# Antibody recognition of a GFA family protein

The target was a GFA family protein from Pseudomonadota, possibly a single domain of it.

Target sequence: MPSHQPLACACGQVRLTATGQPIATVECCCDSCRKAGAMLQSLPRAPEVLGPHGQTLFVMHRKDRVSIDAGHSMLRALRLSSRGGSRRVLAGCCNTPLFLEFSGGHWLSLYGLL

Its binding site spanned helix, strand and loop segments and mixed hydrophobic side chains with basic ones. The binder was an antibody Fv.

Starting sequences: VH: QVQLQESGPGLVKPSETLSLTCTVSGFLVSKHNWHWVRQAPGKGLEWLGVIFKALLTFYNTPFTSRLTISVDTSKNQFSLKLSSVTAADTAVYYCARQHKGAFDHWGQGTLVTVSS VL: EIVLTQSPDFQSVTPKEKVTITCRASQSYDNYLHWYQQKPDQSPKLLIKHATTLVSGIPSRFSGSGSGTDFTLTINSLEAEDAATYYCQQGASLLLTFGQGTKLEIK

A model of the two together, with the target as the first chain:
């Protein structure tokens, strides 16, 4: 029986559904995730992203098992500067981080704060 | 003493790429958030995009396909490239530092004219 | 996208008068609104941050007020050097926007 996990940004305008079990749940401490997390949580009204040890919690799902149900026009993608291999997507209405996506990957890393 | 200084060609031909550099002194470019803002003659301020701490970029919607902002940490500079320019891109271009949402430091501005 | 609408677009004013400029946001946000002064042929200069906080070095005749969708910049006793264009800017959204500007001239 497939599970459907409804998720939303803090203000409720962006809604997602993740279907099925996660591929993995990971805590990332790499330099890029530490710096990105610090930047994202510094945005106005943004939730905390980093845990006490600088870790970012991600819940990984297959791309084809995550749908944007509402608020697609509110999505904002931040990209690594000259490298171009990944993007972090947030809800532009409230600055809630939603997911990290790698080019060519078949998964999305959903922020655990959701 | 903090100083931001724009540099680059003042004349660019239509369809070519506008390229500007902002040289930063008094701050490390890798530690702060840097923006490009432009102002067409006689018009208001238009925000173009940002690079956050030499890591993440975000561009204003009309420019997502044409704009690239990058950093050279060894020279303590950040740069703007705007491709496929037209006369509508003629403006004074400013670089600026964002601190807690506000632009507290600005360059002098450089006029770029797009003309055949 | 947050649209900022300033009022008035233009005002001709006499020195020593009180001047009020408004900035109205298309949607409510906290005090992430900032005010800038731009004199002819100069870069913008930050006057007020976070709606009400006067930046160090800016004369006390400048003040800011408001919250939510309605914000005001006040110059209590206008001086000739205050002839400039004034812009509001919101920093609440990742997609930053400026008001269209308010030009003040001295009579």
């Amino acid at each position: 029986m497939p599970s459907h996990q409804p998720l939303a940004c803090a203000c409720g305008q962006v809604r997602l559904t993740a279907t099925g079990q996660p591929i993995a749940t990971v805590e990332c401490c790499c330099d890029s995730c530490r710096k990105a997390g610090a930047m994202l949580q510094s945005l106005p009204r943004a939730p905390e992203v980093l845990g006490p040890h600088g870790q970012t919690l991600f819940v990984m799902h297959r791309k084809d098992r995550v749908s944007i149900d509402a608020g697609h026009s509110m999505l904002r993608a931040l990209r690594l500067s000259s490298r171009g291999g990944s993007r972090r997507v947030l809800a532009g209405c409230c600055n809630t981080p939603l997911f990290l996506e790698f080019s060519g990957g078949h998964w999305l890393s959903l922020y655990g704060l959701l | 003493q903090v100083q931001l200084q724009e540099s680059g060609p003042g004349l660019v031909k239509p369809s070519e790429t506008l390229s500007l550099t902002c040289t930063v002194s008094g701050f490390l470019v890798s530690k702060h958030n840097w923006h490009w803002v432009r102002q067409a003659p006689g018009k208001g301020l238009e925000w173009l995009g940002v690079i956050f701490k030499a890591l993440l970029t975000f561009y204003n919607t009309p420019f997502t396909s044409r704009l690239t902002i990058s950093v050279d940490t060894s020279k303590n500079q950040f740069s703007l490239k705007l491709s496929s320019v037209t006369a509508a891109d003629t403006a004074v271009y400013y670089c600026a530092r964002q601190h807690k949402g506000a632009f507290d430091h600005w360059g002098q501005g450089t006029l770029v004219t797009v003309s055949s | 996208e947050i649209v900022l609408t300033q009022s008035p677009d233009f005002q001709s004013v006499t020195p020593k008068e009180k001047v009020t400029i408004t900035c109205r946001a298309s949607q409510s946000y906290d005090n992430y609104l900032h005010w800038y002064q731009q004199k002819p042929d100069q870069s913008p200069k930050l006057l007020i941050k976070h709606a009400t906080t006067l930046v160090s070095g800016i004369p006390s005749r400048f003040s800011g007020s408001g919250s939510g969708t309605d914000f005001t910049l006040t110059i209590n006793s206008l001086e000739a050097e205050d002839a400039a264009t004034y812009y509001c800017q919101q920093g609440a959204s990742l997609l930053l926007t400026f008001g269209q500007g308010t030009k003040l001239e001295i009579k």

Numbering is sequential along each chain. Binder residues carry the prefix VH or VL, and unprefixed residues belong to the target. Every structure and effect on binding came from computation rather than experiment. Each variant was built on, and compared with, the best design so far, called the template.

In the starting model, CDR-H2 made backbone hydrogen bonds with target Arg79 and Ser81 and laid side chains against Met39, Leu78 and Leu80. The VL loops reached Pro44, Leu78, Leu90 and Asn95.

## VL p.Leu95Tyr

This variant was predicted to bind far less tightly than the template and was set aside. VL Leu95, in CDR-L3, had only grazed Arg76. The larger tyrosine gave no reliable binding pose, so contacts could not explain the loss.

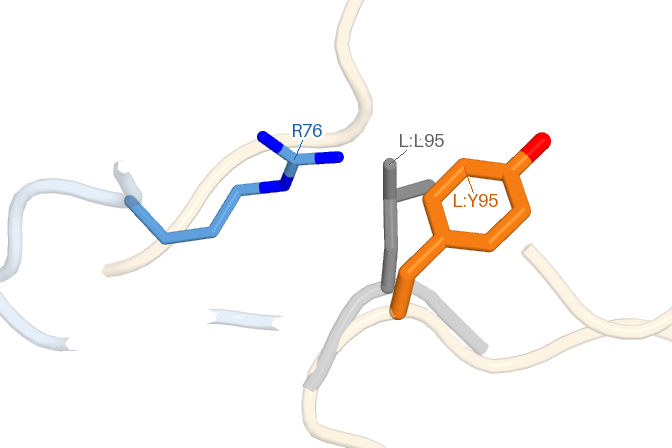
VL p.Leu95Tyr beside Arg76, with the old side chain gray, the new one orange and target residues blue. Throughout, dashed lines are the polar contacts of just the one model drawn; the text goes by what most predictions agree on, which may be fewer bonds.

## VH p.Gly101His

Against the template, this edit won on predicted binding and was carried forward. VH Gly101, in CDR-H3, had made no lasting contact, whereas histidine rested against Leu43 and Pro44. Its ring probably covered nonpolar loop surface that glycine could not reach.

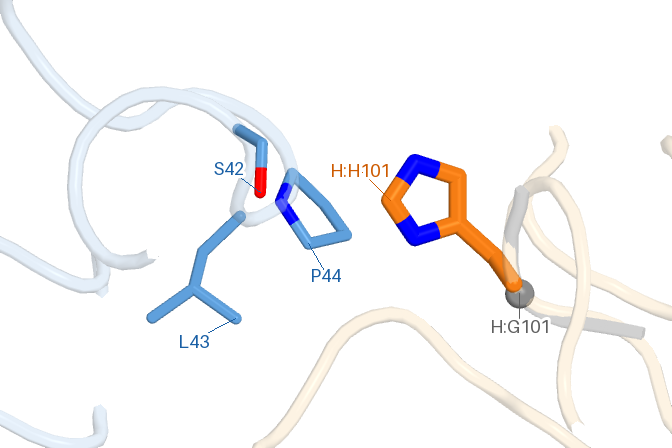
VH p.Gly101His near target Ser42, Leu43 and Pro44.

## VH p.Leu55Thr / VL p.Ala92Val

With this pair adopted, the target was expected to be held far more weakly, so the template stood. VH Thr55 kept the main-chain pairing with Ser81 but lacked leucine's packing against Lys35, Ala36 and Leu80. VL Val92 preserved the backbone hydrogen bond to Asn95. Both new side chains branch next to the backbone, which may have strained these hydrogen-bonded segments, but neither edit was tested alone.

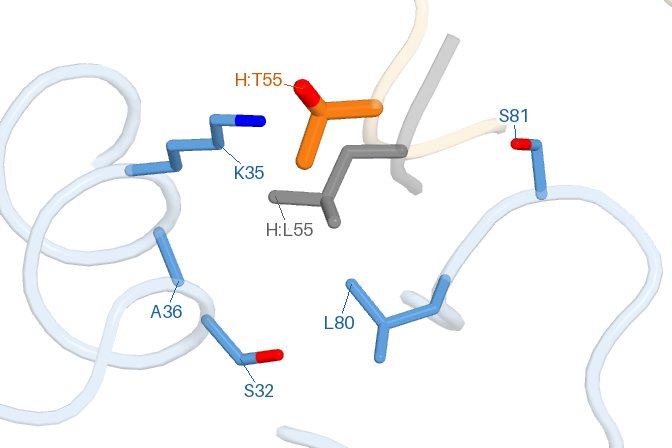
VH p.Leu55Thr among target Lys35, Ala36, Leu80 and Ser81.

## VH p.Phe58Leu

The outcome was a large predicted destabilization of the complex, and phenylalanine stayed. Its ring, in CDR-H2, had lain against Arg76 and Ala77, while leucine touched Leu78 instead. A flat aromatic face probably suited the arginine-bearing strand better, and new Arg76 contacts from VL Leu94 and VL Leu95 did not compensate.

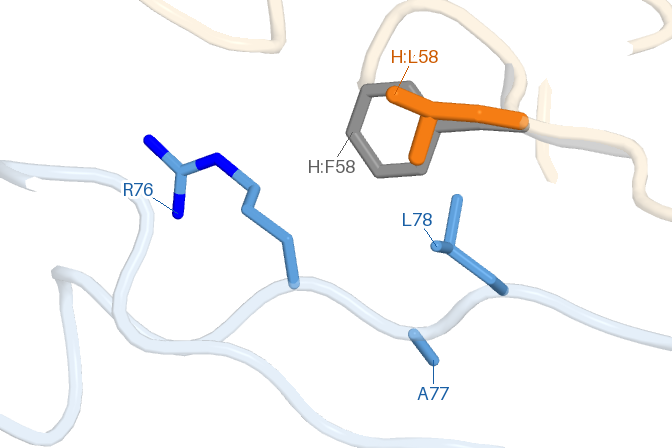
VH p.Phe58Leu beside target Arg76, Ala77 and Leu78.

## VL p.Ser93Tyr

Taken on its own, this edit appeared to favor binding in the model, and it entered the template. VL Ser93 had merely brushed Gly92. Tyrosine hydrogen-bonded to Arg45 and packed against Cys93, Cys94 and Asn95, suggesting that longer reach helped. Its neighbors adjusted too: VL Ala92 met Pro44, and VL Leu94 exchanged Leu78 and Leu90 for Arg76.

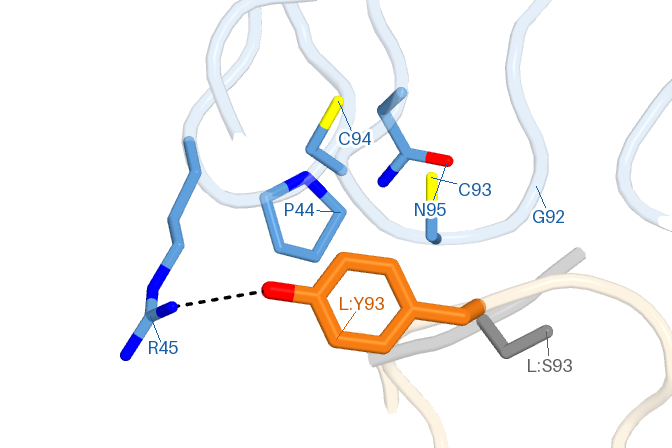
VL p.Ser93Tyr with target Arg45 and the stretch from Gly92 to Asn95.

## VH p.Ile51Tyr / VL p.Tyr93Asp

Computed affinity improved over the template, and both edits were kept. VH Tyr51 packed against Ser81 and hydrogen-bonded to it, where isoleucine had scarcely reached. VL Asp93 gave up tyrosine's contacts for a salt bridge with Arg76 and packing against Gly92. Either new polar interaction could have supplied the gain. Meanwhile, VH Leu55 lost Lys35 and Ala36, and VH Ala54 met the helix at Lys35 and Met39.

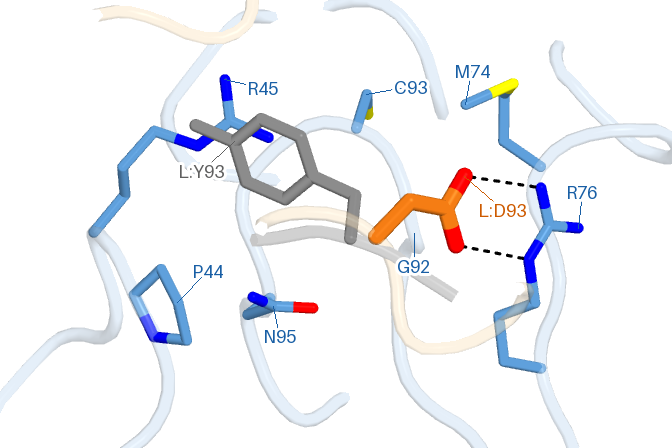
VL p.Tyr93Asp among target Arg45, Arg76, Gly92 and Asn95.

## VH p.Thr57Asp / VL p.Leu94Gln

The modelled complex was far less tight than the template's, with no dependable pose, and the pair was dropped. VH Thr57 had hydrogen-bonded to the Arg79 backbone, and VL Leu94 had sat among Leu43, Leu78 and Leu90. A charge beside the strand, or an amide among leucines, may have been costly to strip of water.

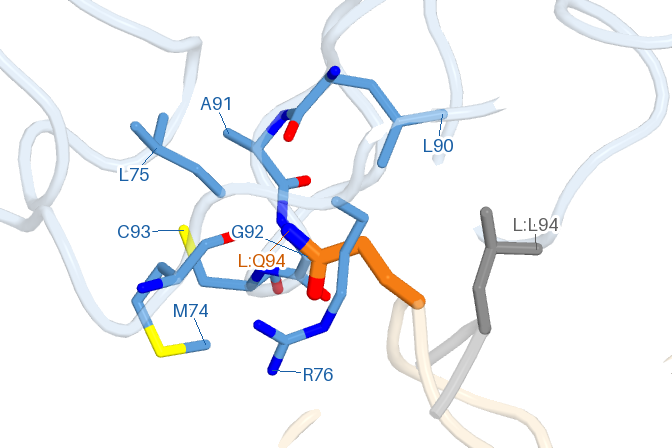
VL p.Leu94Gln, laid onto the template's pose, near target Arg76 and Leu90.

## VH p.Thr57Met / VL p.Ser28Gln

Against the template, this pair lost on predicted binding and was not retained. VH Met57 kept the main-chain pairing with Arg79 and touched Ser81, but had no hydroxyl for threonine's additional hydrogen bond. In CDR-L1, VL Gln28 lost serine's backbone hydrogen bond to Arg45. Either missing bond may have mattered.

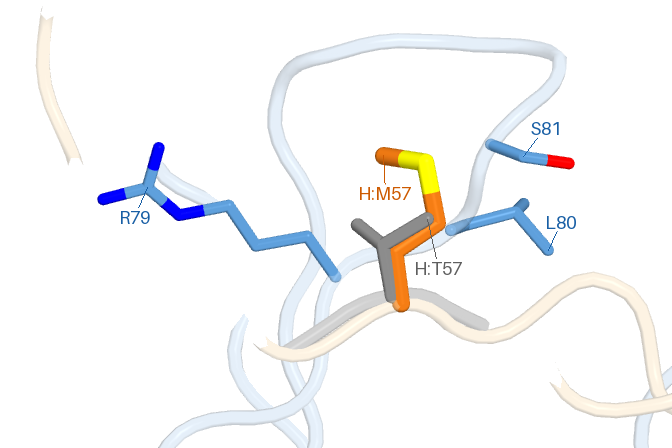
VH p.Thr57Met alongside target Arg79, Leu80 and Ser81.

## VH p.Leu55Glu / VL p.Leu94Val

With this pair adopted, the target was expected to be held more tightly, and the variant became the template. VH Glu55 made the same backbone bonds to Ser81 as leucine, with no salt bridge. VL Val94 kept Leu43 and traded Leu78 and Leu90 for Arg76. Glutamate may have complemented the generally basic site, or valine may have fitted better, but the contacts did not settle it.

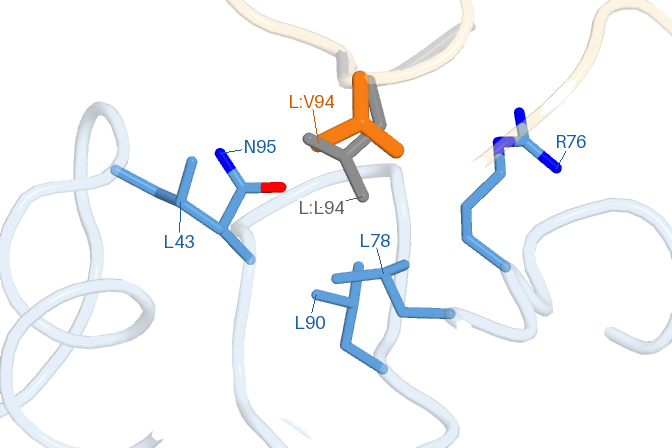
VL p.Leu94Val among target Leu43, Arg76, Leu78 and Leu90.

## VH p.Phe52Ile / VH p.Glu55Ile

The predicted outcome was a greatly destabilized complex without a trustworthy pose, and neither edit was kept. VH Phe52 had bridged Met39 on the helix and Leu78 on the strand, a span isoleucine may have been too short to cover. Branching at VH position 55 could also have disturbed the backbone bonds to Ser81.

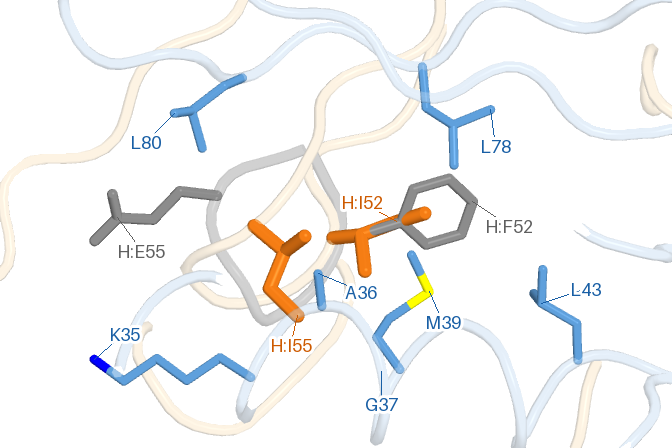
VH p.Phe52Ile / VH p.Glu55Ile, laid onto the template's pose, near target Lys35, Met39, Leu78 and Leu80.

## VL p.Ala92Phe

Taken on its own, this edit appeared neutral for computed binding, so alanine remained. Phenylalanine kept the backbone bond to Asn95 and added packing against Pro44, Arg45, Cys93 and Cys94. However, VL Ser28 and VL Tyr32 lost their Arg45 contacts, and VH Leu56 lost Met39. The gains and losses plausibly cancelled.

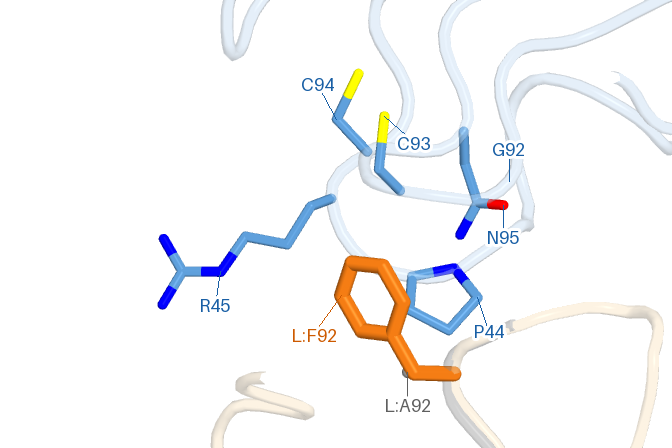
VL p.Ala92Phe with target Pro44, Arg45, Cys93, Cys94 and Asn95.

## VH p.Phe52Val / VH p.Ala54Val

Computed affinity declined steeply relative to the template, and the pair was discarded. VH Val52 reached Met39 but no longer Leu78, while VH Val54 added Met39 to its Lys35 contact. VH Tyr51 also lost its hold on Ser81. The phenylalanine ring may have helped seat the whole loop, although its removal was again not isolated.

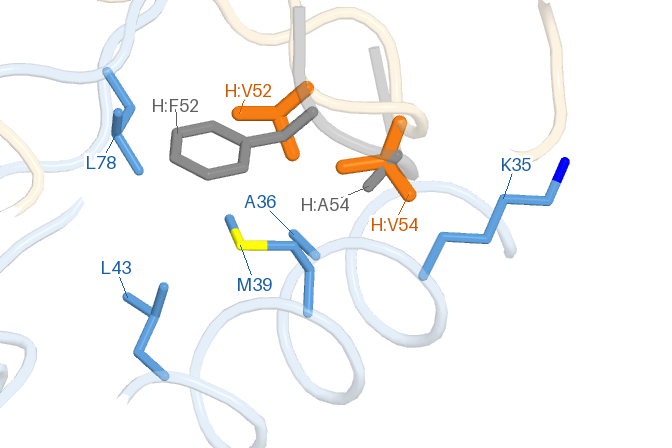
VH p.Phe52Val / VH p.Ala54Val near target Lys35, Met39 and Leu78.

## VL p.Tyr29Val

This variant was predicted to bind about as tightly as the template, which stayed unchanged. Both side chains only skimmed Arg45, consistent with a peripheral role for this CDR-L1 position. Losing the contacts of VH Leu56 with Ala36 and VL Tyr32 with Arg45 carried no evident cost.

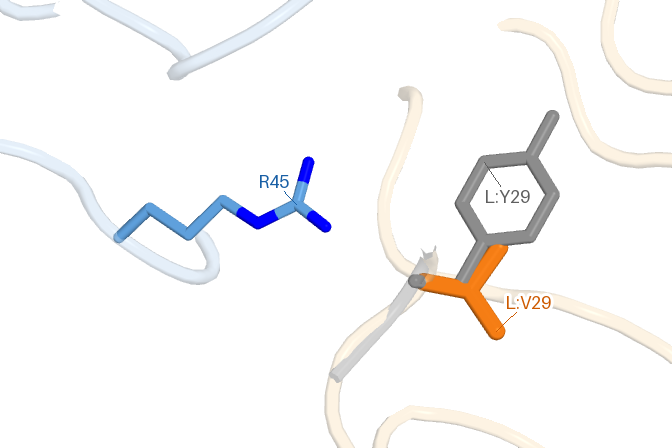
VL p.Tyr29Val beside target Arg45.

## VH p.Phe58Ser / VL p.Leu95Ala

Against the template, this pair lost on modelled binding and was set aside. VH Ser58 offered a hydrogen bond to the Ala77 backbone in place of ring packing across Arg76, Ala77 and Leu78. VL Ala95 still touched Arg76. The missing ring seemed the likelier cause, given the earlier result with leucine at VH position 58.

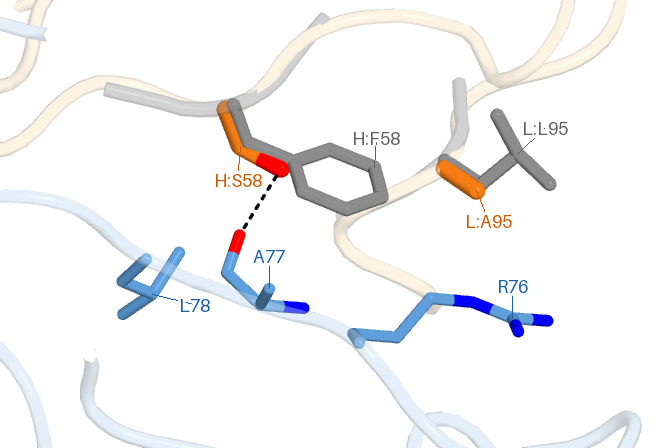
VH p.Phe58Ser / VL p.Leu95Ala alongside target Arg76, Ala77 and Leu78.

## VH p.His101Asp / VL p.Asp93Ser

With this pair adopted, the target was expected to be held more weakly, so neither edit advanced. VH Asp101 still contacted Pro44, but VL Ser93 lost the Arg76 salt bridge and made only glancing contacts. That broken charge pair was a plausible cause, though a carboxylate against nonpolar proline may also have contributed.

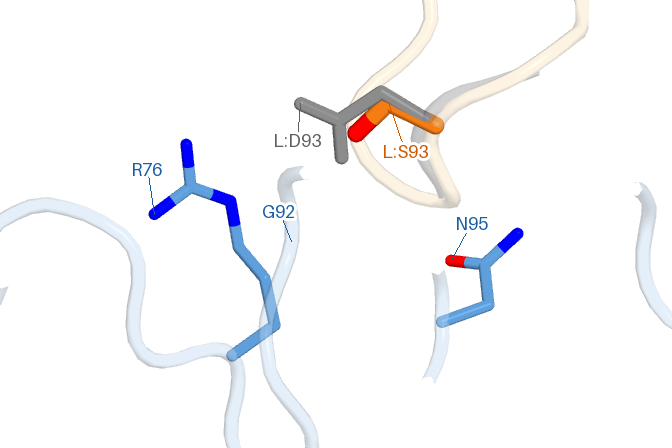
VL p.Asp93Ser near target Arg76, Gly92 and Asn95.

## VH p.Leu56Trp / VL p.Leu95Trp

The predicted outcome was a less stable complex, and both leucines stayed. VH Trp56 retained Ala36, Met39, Leu78 and Leu80 and also reached Arg79, Arg87 and Arg88. VL Trp95 touched Arg76, as leucine had. These contacts did not explain the decline, although the bulky rings may have introduced strain.

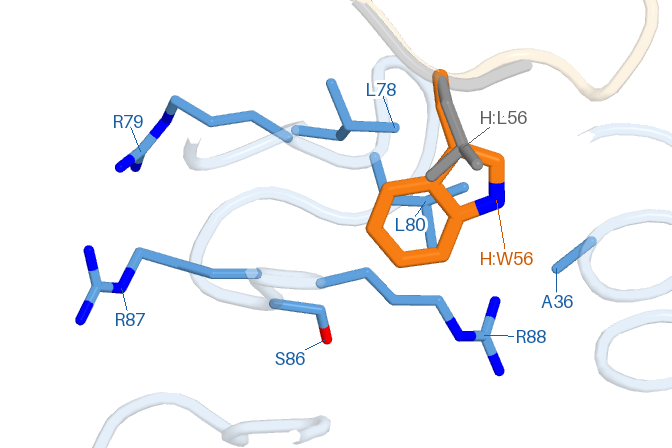
VH p.Leu56Trp among target Ala36, Leu78, Arg79, Leu80, Arg87 and Arg88.

## The resulting design and its interface

The best design carried VH p.Ile51Tyr / VH p.Leu55Glu / VH p.Gly101His / VL p.Ser93Asp / VL p.Leu94Val and was predicted to bind far better than the start.

Final sequences: VH: QVQLQESGPGLVKPSETLSLTCTVSGFLVSKHNWHWVRQAPGKGLEWLGVYFKAELTFYNTPFTSRLTISVDTSKNQFSLKLSSVTAADTAVYYCARQHKHAFDHWGQGTLVTVSS VL: EIVLTQSPDFQSVTPKEKVTITCRASQSYDNYLHWYQQKPDQSPKLLIKHATTLVSGIPSRFSGSGSGTDFTLTINSLEAEDAATYYCQQGADVLLTFGQGTKLEIK

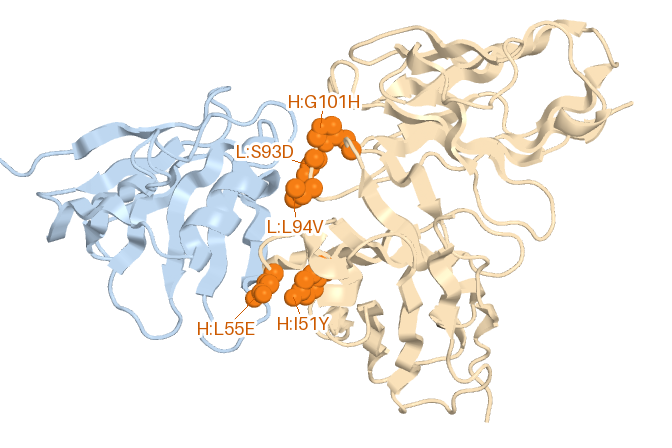
The final complex, with the target pale blue, the binder pale orange and side chains that differ from the start as orange spheres.

The predictions favored an interface built around CDR-H2. VH Phe52 and VH Leu56 covered the hydrophobic surface at Met39 and Leu78, and an aromatic ring at VH position 58 lay against Arg76. VH Tyr51, VH Thr57 and the backbone of VH Glu55 supplied hydrogen bonds to Arg79 and Ser81.

Around that core, the models preferred histidine to glycine at VH position 101, facing Pro44, and a compact hydrophobic residue at VL position 94. Acidic side chains complemented the arginines, with VL Asp93 pairing with Arg76 and VL Asp30 with Arg45. Several of these preferences rested on paired edits, and VL Asp30 was never varied.

The predictions argued against replacing either CDR-H2 phenylalanine with a smaller residue or putting tyrosine at VL position 95. Less directly, they disfavored threonine or isoleucine at VH position 55, loss of VH Thr57, glutamine at VL position 94 and tryptophans at VH position 56 and VL position 95. Added bulk could widen the contact without improving predicted binding.